# Designing a minibinder against a Moritella viscosa polyketide cyclase/dehydrase

The surface that the binder covered on this Moritella viscosa polyketide cyclase/dehydrase was a largely hydrophobic helical stretch, together with neighbouring strands and loops. Charged side chains flanked its leucines, isoleucines and phenylalanines.

Target sequence, possibly one domain of the protein: MMEIKTEINIGASVKDVWKVFTDLNGHAEWNPFLTEINGSLNVGKAVDITVKLEGRKPEIAKVILKELKHEKEAVFLMNKWPLIKGRHYFRLESTSDNETKFIHGEVFTGLIPFFAGAKLYPLFHSAFESMNLALKNRIE

Starting minibinder, 64 residues: NIPSAEELADGAEVIRRLMESDPKKVVRLIKKYFPSLEEEIKEALLERFKDKPEILKKLKEAFS

Folding the sequences together gives this model.
């Protein structure tokens, strides 16, 4: 198992953060990690996400939206078992008036994270942090 | 036909059995679905199985 958990404080309301995050087409304008997102936010439906890691060619991951809690949480499942399964989660917590904690994590399981997790962890952790900062800069 | 999330409950044993029975298939799937991570995965697999000559040979052949 390999778990990545990052967070960042954004000087905006949960409503404003959620609006930018859930504008799927907008990710192509600002998101260095998920460089294109095609689909709709309907629980149980597929979304195609172009994943860009530093020094690598972009690759499309097909994911299923598992949870969508308005202005609180989105959870996506990537499943290529037995190689890898990823539970990719985004949570918003209001920390004060016009301040949001954006929590961004993923739990990876399967053959790839079991054998290669130590090599892959810094690559994904850096990508998550880059997205978090880009979201902050987009809103603020 | 797609394995359920519950088939992951004994993941370490499933992974070990797959690597022992068909390591060439594992490499083929890595090349198909995760080509941008192939080198990192290859290095990790070769190191992990350096003391298992039958598996190591198949991995090297499949990655070549």
């Amino acid at each position: 198992m390999m778990e990545i958990k990052t967070e960042i404080n954004i000087g905006a309301s949960v409503k404003d953060v959620w609006k930018v995050f859930t504008d799927l087409n907008g990710h192509a304008e600002w998101n260095p990690f998920l460089t294109e997102i095609n689909g709709s936010l309907n629980v149980g439906k597929a979304v195609d996400i172009t994943v860009k890691l530093e020094g690598r060619k972009p690759e499309i991951a097909k994911v299923i939206l598992k949870e969508l809690k308005h202005e609180k949480e989105a959870v996506f499942l990537m499943n290529k078992w037995p190689l890898i399964k990823g539970r990719h989660y985004f949570r918003l917590e209001s920390t004060s008036d016009n301040e949001t904690k954006f929590i961004h994590g993923e739990v990876f399981t399967g053959l790839i994270p079991f054998f290669a997790g130590a090599k892959l962890y810094p690559l994904f952790h850096s990508a998550f942090e880059s997205m978090n900062l880009a979201l902050k800069n987009r809103i603020e | 036909n797609i394995p359920s999330a519950e088939e992951l409950a004994d993941g370490a044993e499933v992974i070990r059995r797959l690597m022992e029975s068909d390591p060439k298939k594992v490499v083929r799937l890595i090349k198909k679905y995760f080509p941008s991570l192939e080198e990192e995965i290859k290095e990790a697999l070769l190191e992990r199985f350096k003391d298992k000559p039958e598996i190591l040979k198949k991995l090297k052949e499949a990655f070549s």

Every structure and binding effect described here was computed, and none was measured.

The binder's second helix lay against the target's Gly110, Leu111 and Phe115. Its third helix and the following loop reached Lys80, Leu83, Ile84, Leu111 and Ile112. Its fourth helix ran from the target's Arg56 and Glu59, past Leu120 and Lys119, to Phe115. In each round, a script mutated the best design so far, called the template, and the variant was compared with it.

## 1. S36Q

With S36Q, the binder was predicted to bind more weakly. Its Ser36, near the start of helix 4, had hydrogen-bonded to the target's Glu59 through both side-chain and backbone interactions. Glutamine reached the target's Leu53 and made a backbone hydrogen bond to Arg56, but lost the bonds to Glu59. A short hydroxyl side chain probably suited that carboxylate better, and serine stayed.

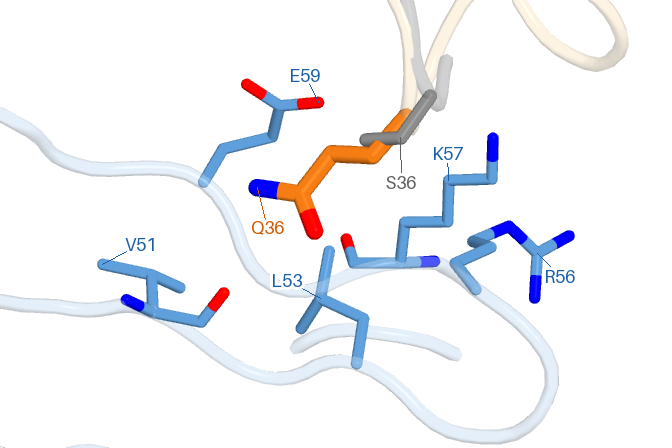
S36Q is shown near the target's Leu53, Arg56 and Glu59, with the old side chain gray, the new one orange and target residues blue. In every panel, a dashed line is a polar contact in that particular model; only those that persist from model to model count as bonds in the text.

## 2. A5L and E40Q

Predicted affinity decreased when A5L and E40Q were combined. The binder's Ala5, in helix 1, had no steady target contact, whereas Glu40, in helix 4, formed a salt bridge with the target's Arg56 and touched Leu120. The variant could not be placed confidently. Neutralizing Glu40 was a plausible cause, though the mutations were not separated, and both were dropped.

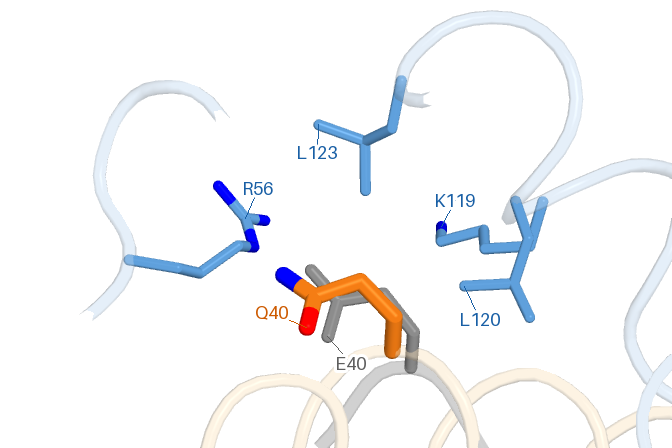
E40Q is shown with the target's Arg56, Lys119, Leu120 and Leu123.

## 3. R48M

R48M was predicted to be very harmful. The binder's Arg48, late in helix 4, had rested against the target's Phe115, and methionine left no reliable model of the complex. Both side chains are long and flexible, so arginine's charged, hydrogen-bonding tip may have mattered. The template kept it.

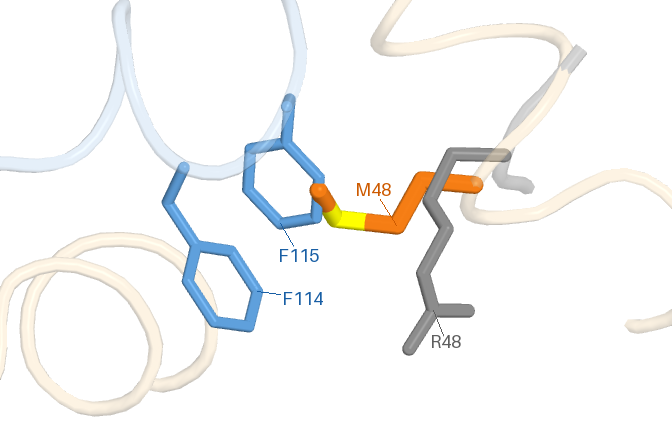
R48M, overlaid on the earlier design's pose, is shown beside the target's Phe114 and Phe115.

## 4. A12G and L45S

The variant carrying A12G and L45S was expected to be a weaker binder. Ala12, in the binder's helix 2, had no consistent contact, while Leu45, in helix 4, lay against the target's Phe115. The variant's position was uncertain. Glycine could have loosened a helix, and serine could have removed hydrophobic cover from the ring. Neither was kept.

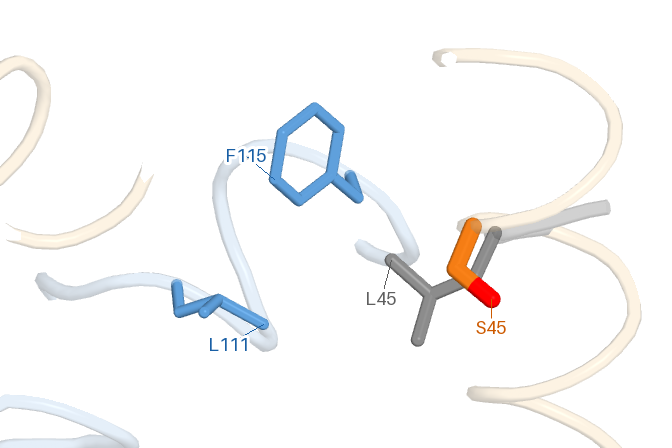
L45S is shown with the target's Leu111 and Phe115, with the variant laid onto the earlier pose.

## 5. E40F

Predicted binding was much weaker with E40F, and no dependable binding arrangement emerged. Phenylalanine might have seemed suited to the target's nearby Leu120, but it could not replace the binder's salt bridge to Arg56. As with glutamine in round 2, the loss of negative charge was a likely problem. Glu40 remained.

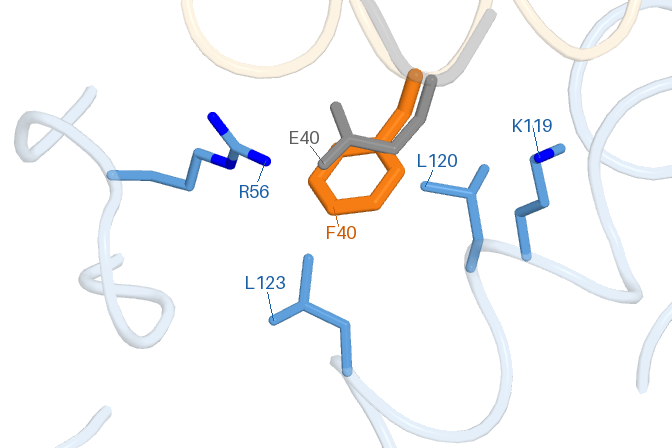
E40F appears among the target's Arg56, Lys119, Leu120 and Leu123.

## 6. P35I and I41M

Together, P35I and I41M were predicted to be very harmful. Pro35 had opened the binder's helix 4 against the target's Glu59, and Ile41 had met the target's Ile112. The new complex was too uncertain to interpret. Losing proline's rigidity or isoleucine's branched shape could each have disturbed the fit, and the pair was discarded.

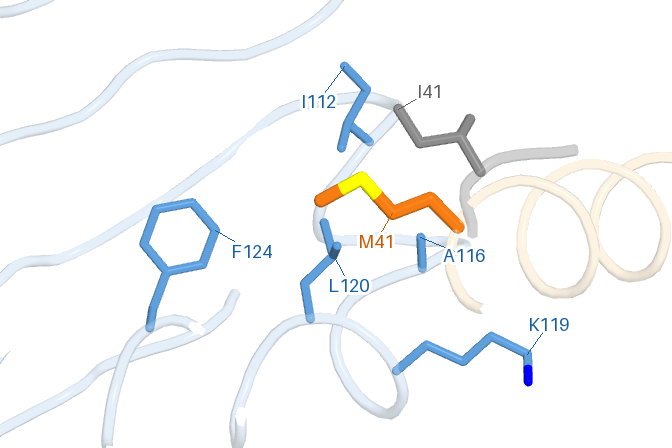
I41M, superimposed on the earlier pose, is shown near the target's Ile112, Ala116 and Leu120.

## 7. D10A and P35S

D10A with P35S gave a design predicted to bind more weakly. The binder's Asp10, in helix 1, had made no lasting target contact, so the loss of Pro35 beside the target's Glu59 was the more obvious suspect. With no trustworthy placement of the variant, this remained an inference. The template was unchanged.

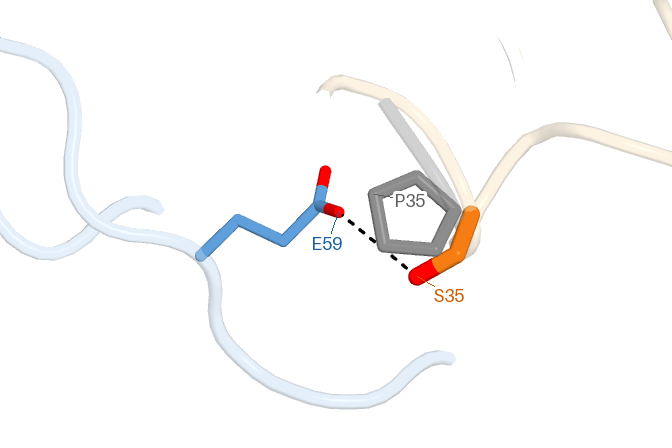
P35S is shown next to the target's Glu59.

## 8. L8I and P35G

Predicted affinity decreased sharply with L8I and P35G. Leu8, in the binder's helix 1, had only grazed the target's Thr109, and the variant had no well-defined position. Isoleucine, serine and now glycine had all replaced Pro35 unfavorably, suggesting that proline helped position Ser36 for the target's Glu59. Each replacement had a companion mutation, however. Both of this round's mutations were dropped.

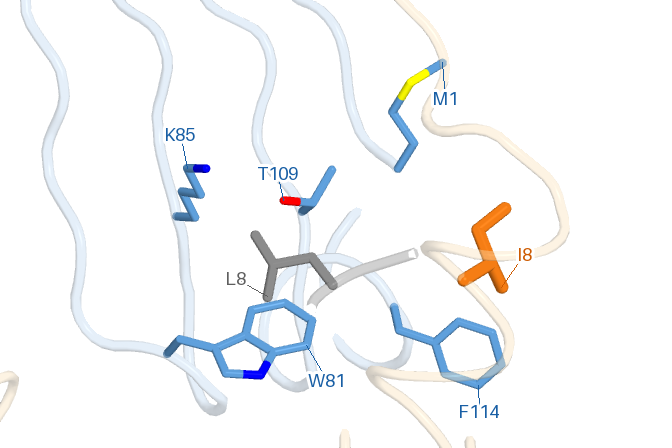
L8I, placed on the earlier pose, is shown with target residues including Trp81, Thr109 and Phe114.

## 9. E43Q

E43Q was expected to make a much weaker binder. Glu43, in the binder's helix 4, had lain against the target's Lys119 and formed a salt bridge with it. Glutamine preserved the size but removed the charge, and the complex could no longer be modelled confidently. This pointed to the charge pairing as important, and glutamate stayed.

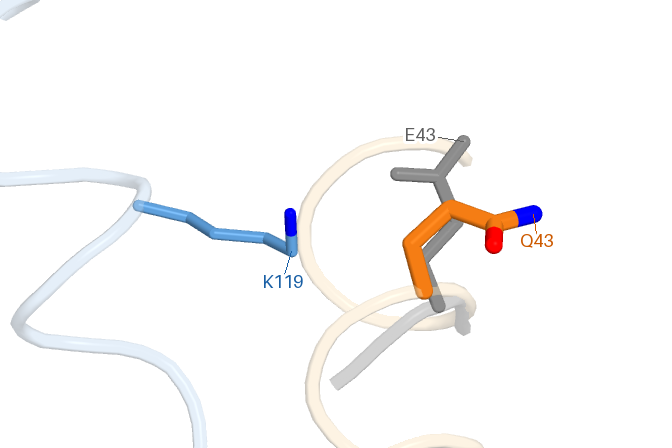
E43Q is shown opposite the target's Lys119.

## 10. L29V

After L29V, the binder was predicted to bind far more weakly. Leu29, in its helix 3, had made a hydrophobic contact with the target's Leu83, and the valine variant lacked a reliable placement. Valine is shorter and less favorable in helices, so either reach or local structure may have suffered. Leucine was retained.

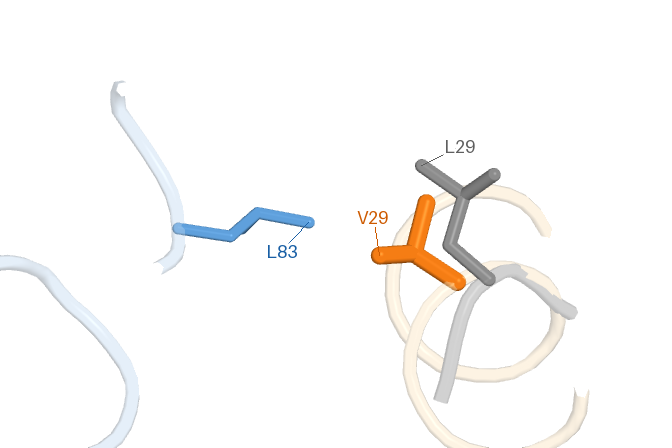
L29V is drawn beside the target's Leu83.

## 11. R16Y

With R16Y, the binder was predicted to bind far more tightly. Arg16, in its helix 2, had made no steady contact, but tyrosine settled against the target's Phe114 and Phe115. A broad aromatic ring probably covered these hydrophobic side chains better than a flexible, charged arginine could. This variant became the template.

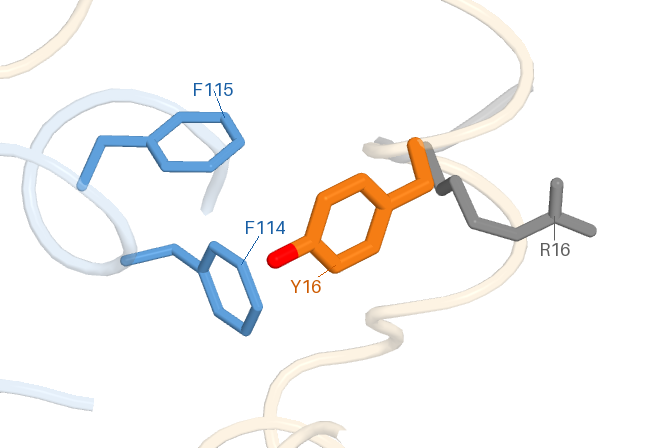
R16Y is shown with the target's Phe114 and Phe115.

## 12. S36E and R48W

The combination of S36E and R48W was predicted to be very harmful, and its binding geometry was unresolved. Glutamate put a negative charge where the binder's Ser36 had bonded to the target's acidic Glu59. Tryptophan replaced Arg48 beside the target's Phe115 with a bulky, neutral ring. Either could have been responsible, and neither was adopted.

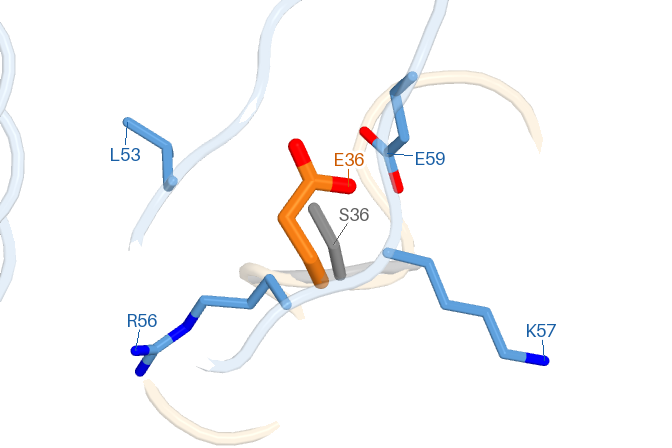
S36E, overlaid on the earlier pose, is shown near the target's Leu53, Arg56, Lys57 and Glu59.

## 13. E43D and F49V

Predicted binding was much weaker with E43D and F49V. Aspartate kept the charge of the binder's Glu43 but shortened its reach toward the target's Lys119. Valine removed the ring with which Phe49, in helix 4, had met the target's Phe115. No convincing complex was obtained, so these explanations stayed tentative, and the template stood.

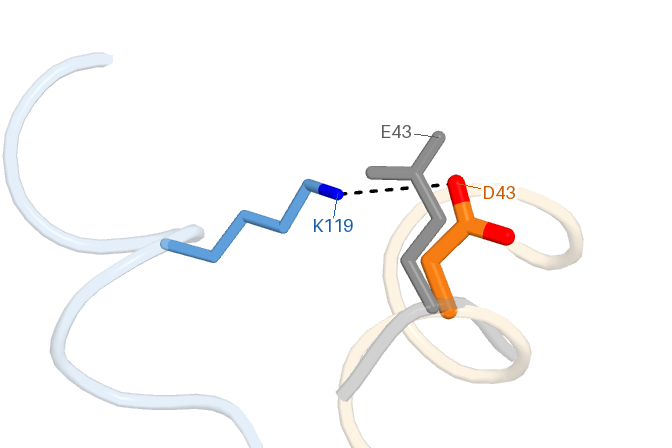
E43D is drawn with the target's Lys119.

## 14. E40L and R48V

E40L and R48V together produced a large decrease in predicted affinity. The binder's Leu40 still touched the target's Lys119 and Leu120, and Val48 still touched Phe115, but the salt bridge to Arg56 was gone. Elsewhere, the binder's Ser36 exchanged packing against Arg56 for a backbone hydrogen bond, Ala44 gained Lys119, and Leu37 lost Phe124. Hydrophobic contact apparently could not substitute for the charged side chains. Both mutations were discarded.

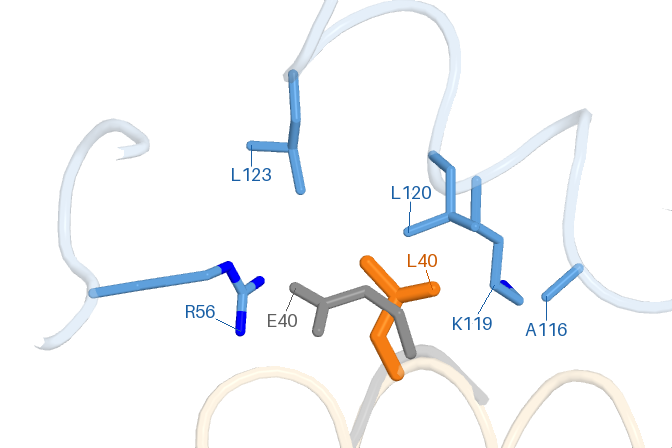
E40L is shown among the target's Arg56, Ala116, Lys119, Leu120 and Leu123.

## 15. I2F and I15L

The design with I2F and I15L was expected to be a stronger binder. Position 2, in the binder's opening loop, had no steady contact before or after. In helix 2, Leu15 kept isoleucine's contacts with the target's Gly110, Leu111 and Phe114 but lost Phe115, while the binder's Glu43 stopped packing against Lys119. These contacts did not explain the gain, although leucine generally favors helices more than isoleucine. Both mutations entered the template.

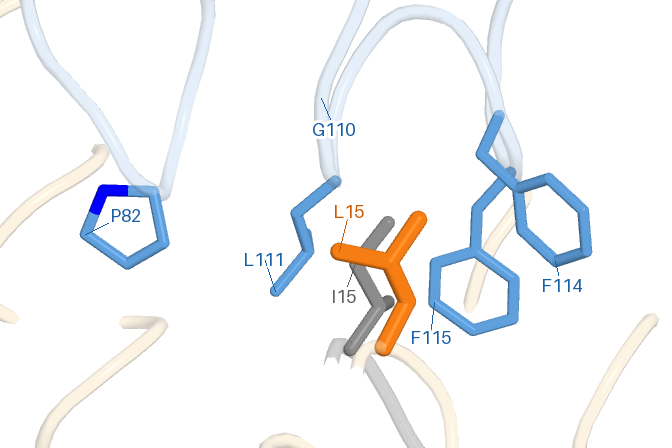
I15L is shown near the target's Gly110, Leu111, Phe114 and Phe115.

## 16. A5E

A5E was predicted to weaken binding greatly. Neither alanine nor glutamate at this site in the binder's helix 1 touched the target consistently, and Leu15 even regained contact with the target's Phe115. The contacts offered no explanation, though an indirect effect on the binder's fold was possible. Ala5 was kept.

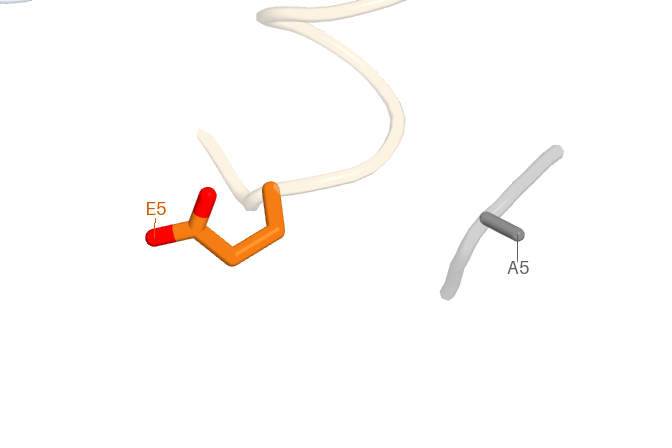
A5E is shown with the old binder laid onto the new pose and no target residue close enough to draw.

## 17. L15K and D22N

Predicted affinity increased with L15K and D22N. The binder's Lys15 preserved leucine's contacts with the target's Gly110, Leu111 and Phe114, perhaps using its hydrocarbon stem while leaving its charge in solvent. Position 22, in a binder loop, remained without steady contact. The binder's Glu40 and Glu43 regained packing against Lys119, while Met19 lost Leu111. Neither mutation could be credited alone, and both were carried forward.

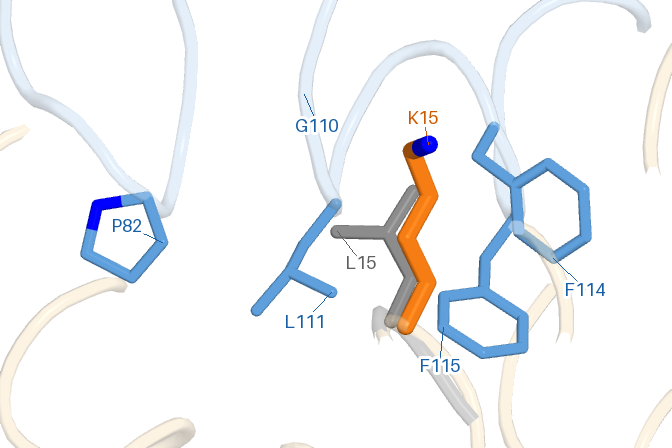
L15K is drawn with the target's Gly110, Leu111, Phe114 and Phe115.

## 18. E7F and M19Y

With E7F and M19Y, the binder was predicted to bind much more weakly. Glu7, in its helix 1, had lain against the target's Phe114, which phenylalanine only brushed. Met19, in helix 2, had met Phe115, whereas tyrosine made no steady contact. The binder's Lys15 also lost Leu111, and Arg48 lost a hydrogen bond to the Phe114 backbone. The rigid rings may have fitted poorly and shifted their neighbours, and neither was kept.

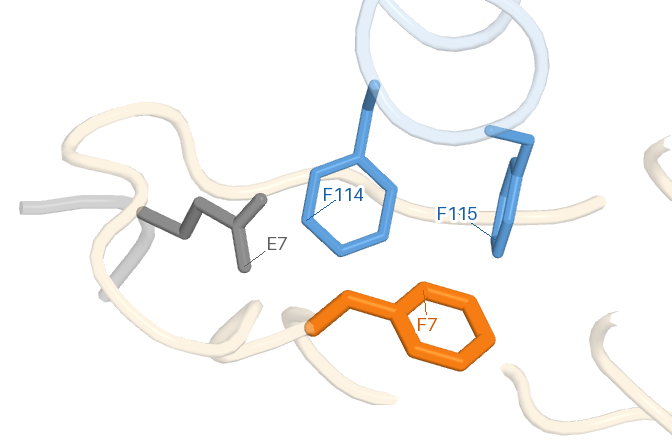
E7F is shown near the target's Phe114 and Phe115, with the old binder laid onto the new pose.

## What this target wants from a binder

The best design came from round 17 and differed from the start by I2F, I15K, R16Y and D22N. Its interface was modelled confidently, and its predicted binding was much stronger than that of the starting design.

Final sequence: NFPSAEELADGAEVKYRLMESNPKKVVRLIKKYFPSLEEEIKEALLERFKDKPEILKKLKEAFS

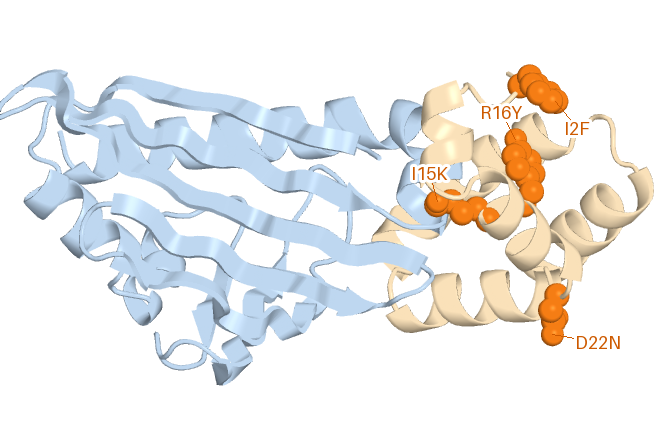
The final complex is shown with the target pale blue, the binder pale orange and the side chains that differ from the start as orange spheres.

The predictions favored covering the target's Phe114 and Phe115. An aromatic residue at binder position 16 gave the clearest gain, with Met19, Leu45, Arg48 and Phe49 also surrounding Phe115. Position 15 accommodated leucine or lysine against the target's Gly110, Leu111 and Phe114. Elsewhere, leucine was preferred to valine at position 29, facing the target's Leu83. The binder's Phe34, Leu37 and Ile41 supplied further hydrophobic contact, though their individual contributions were not tested.

Around this patch, the predictions favored specific polar partners: Glu40 for the target's Arg56, Glu43 for Lys119, and a small Ser36, probably supported by Pro35, for Glu59. Arginine was preferred at position 48, where it reached the target's Phe114 backbone in the final model.

The predictions argued against neutralizing those glutamates, enlarging Ser36, trading Arg48 for a hydrophobic residue or placing glutamate at position 5. They also discouraged adding rings at positions 7 and 19 together, so aromatic residues near the target's phenylalanines were favored only where they appeared to fit without displacing existing contacts.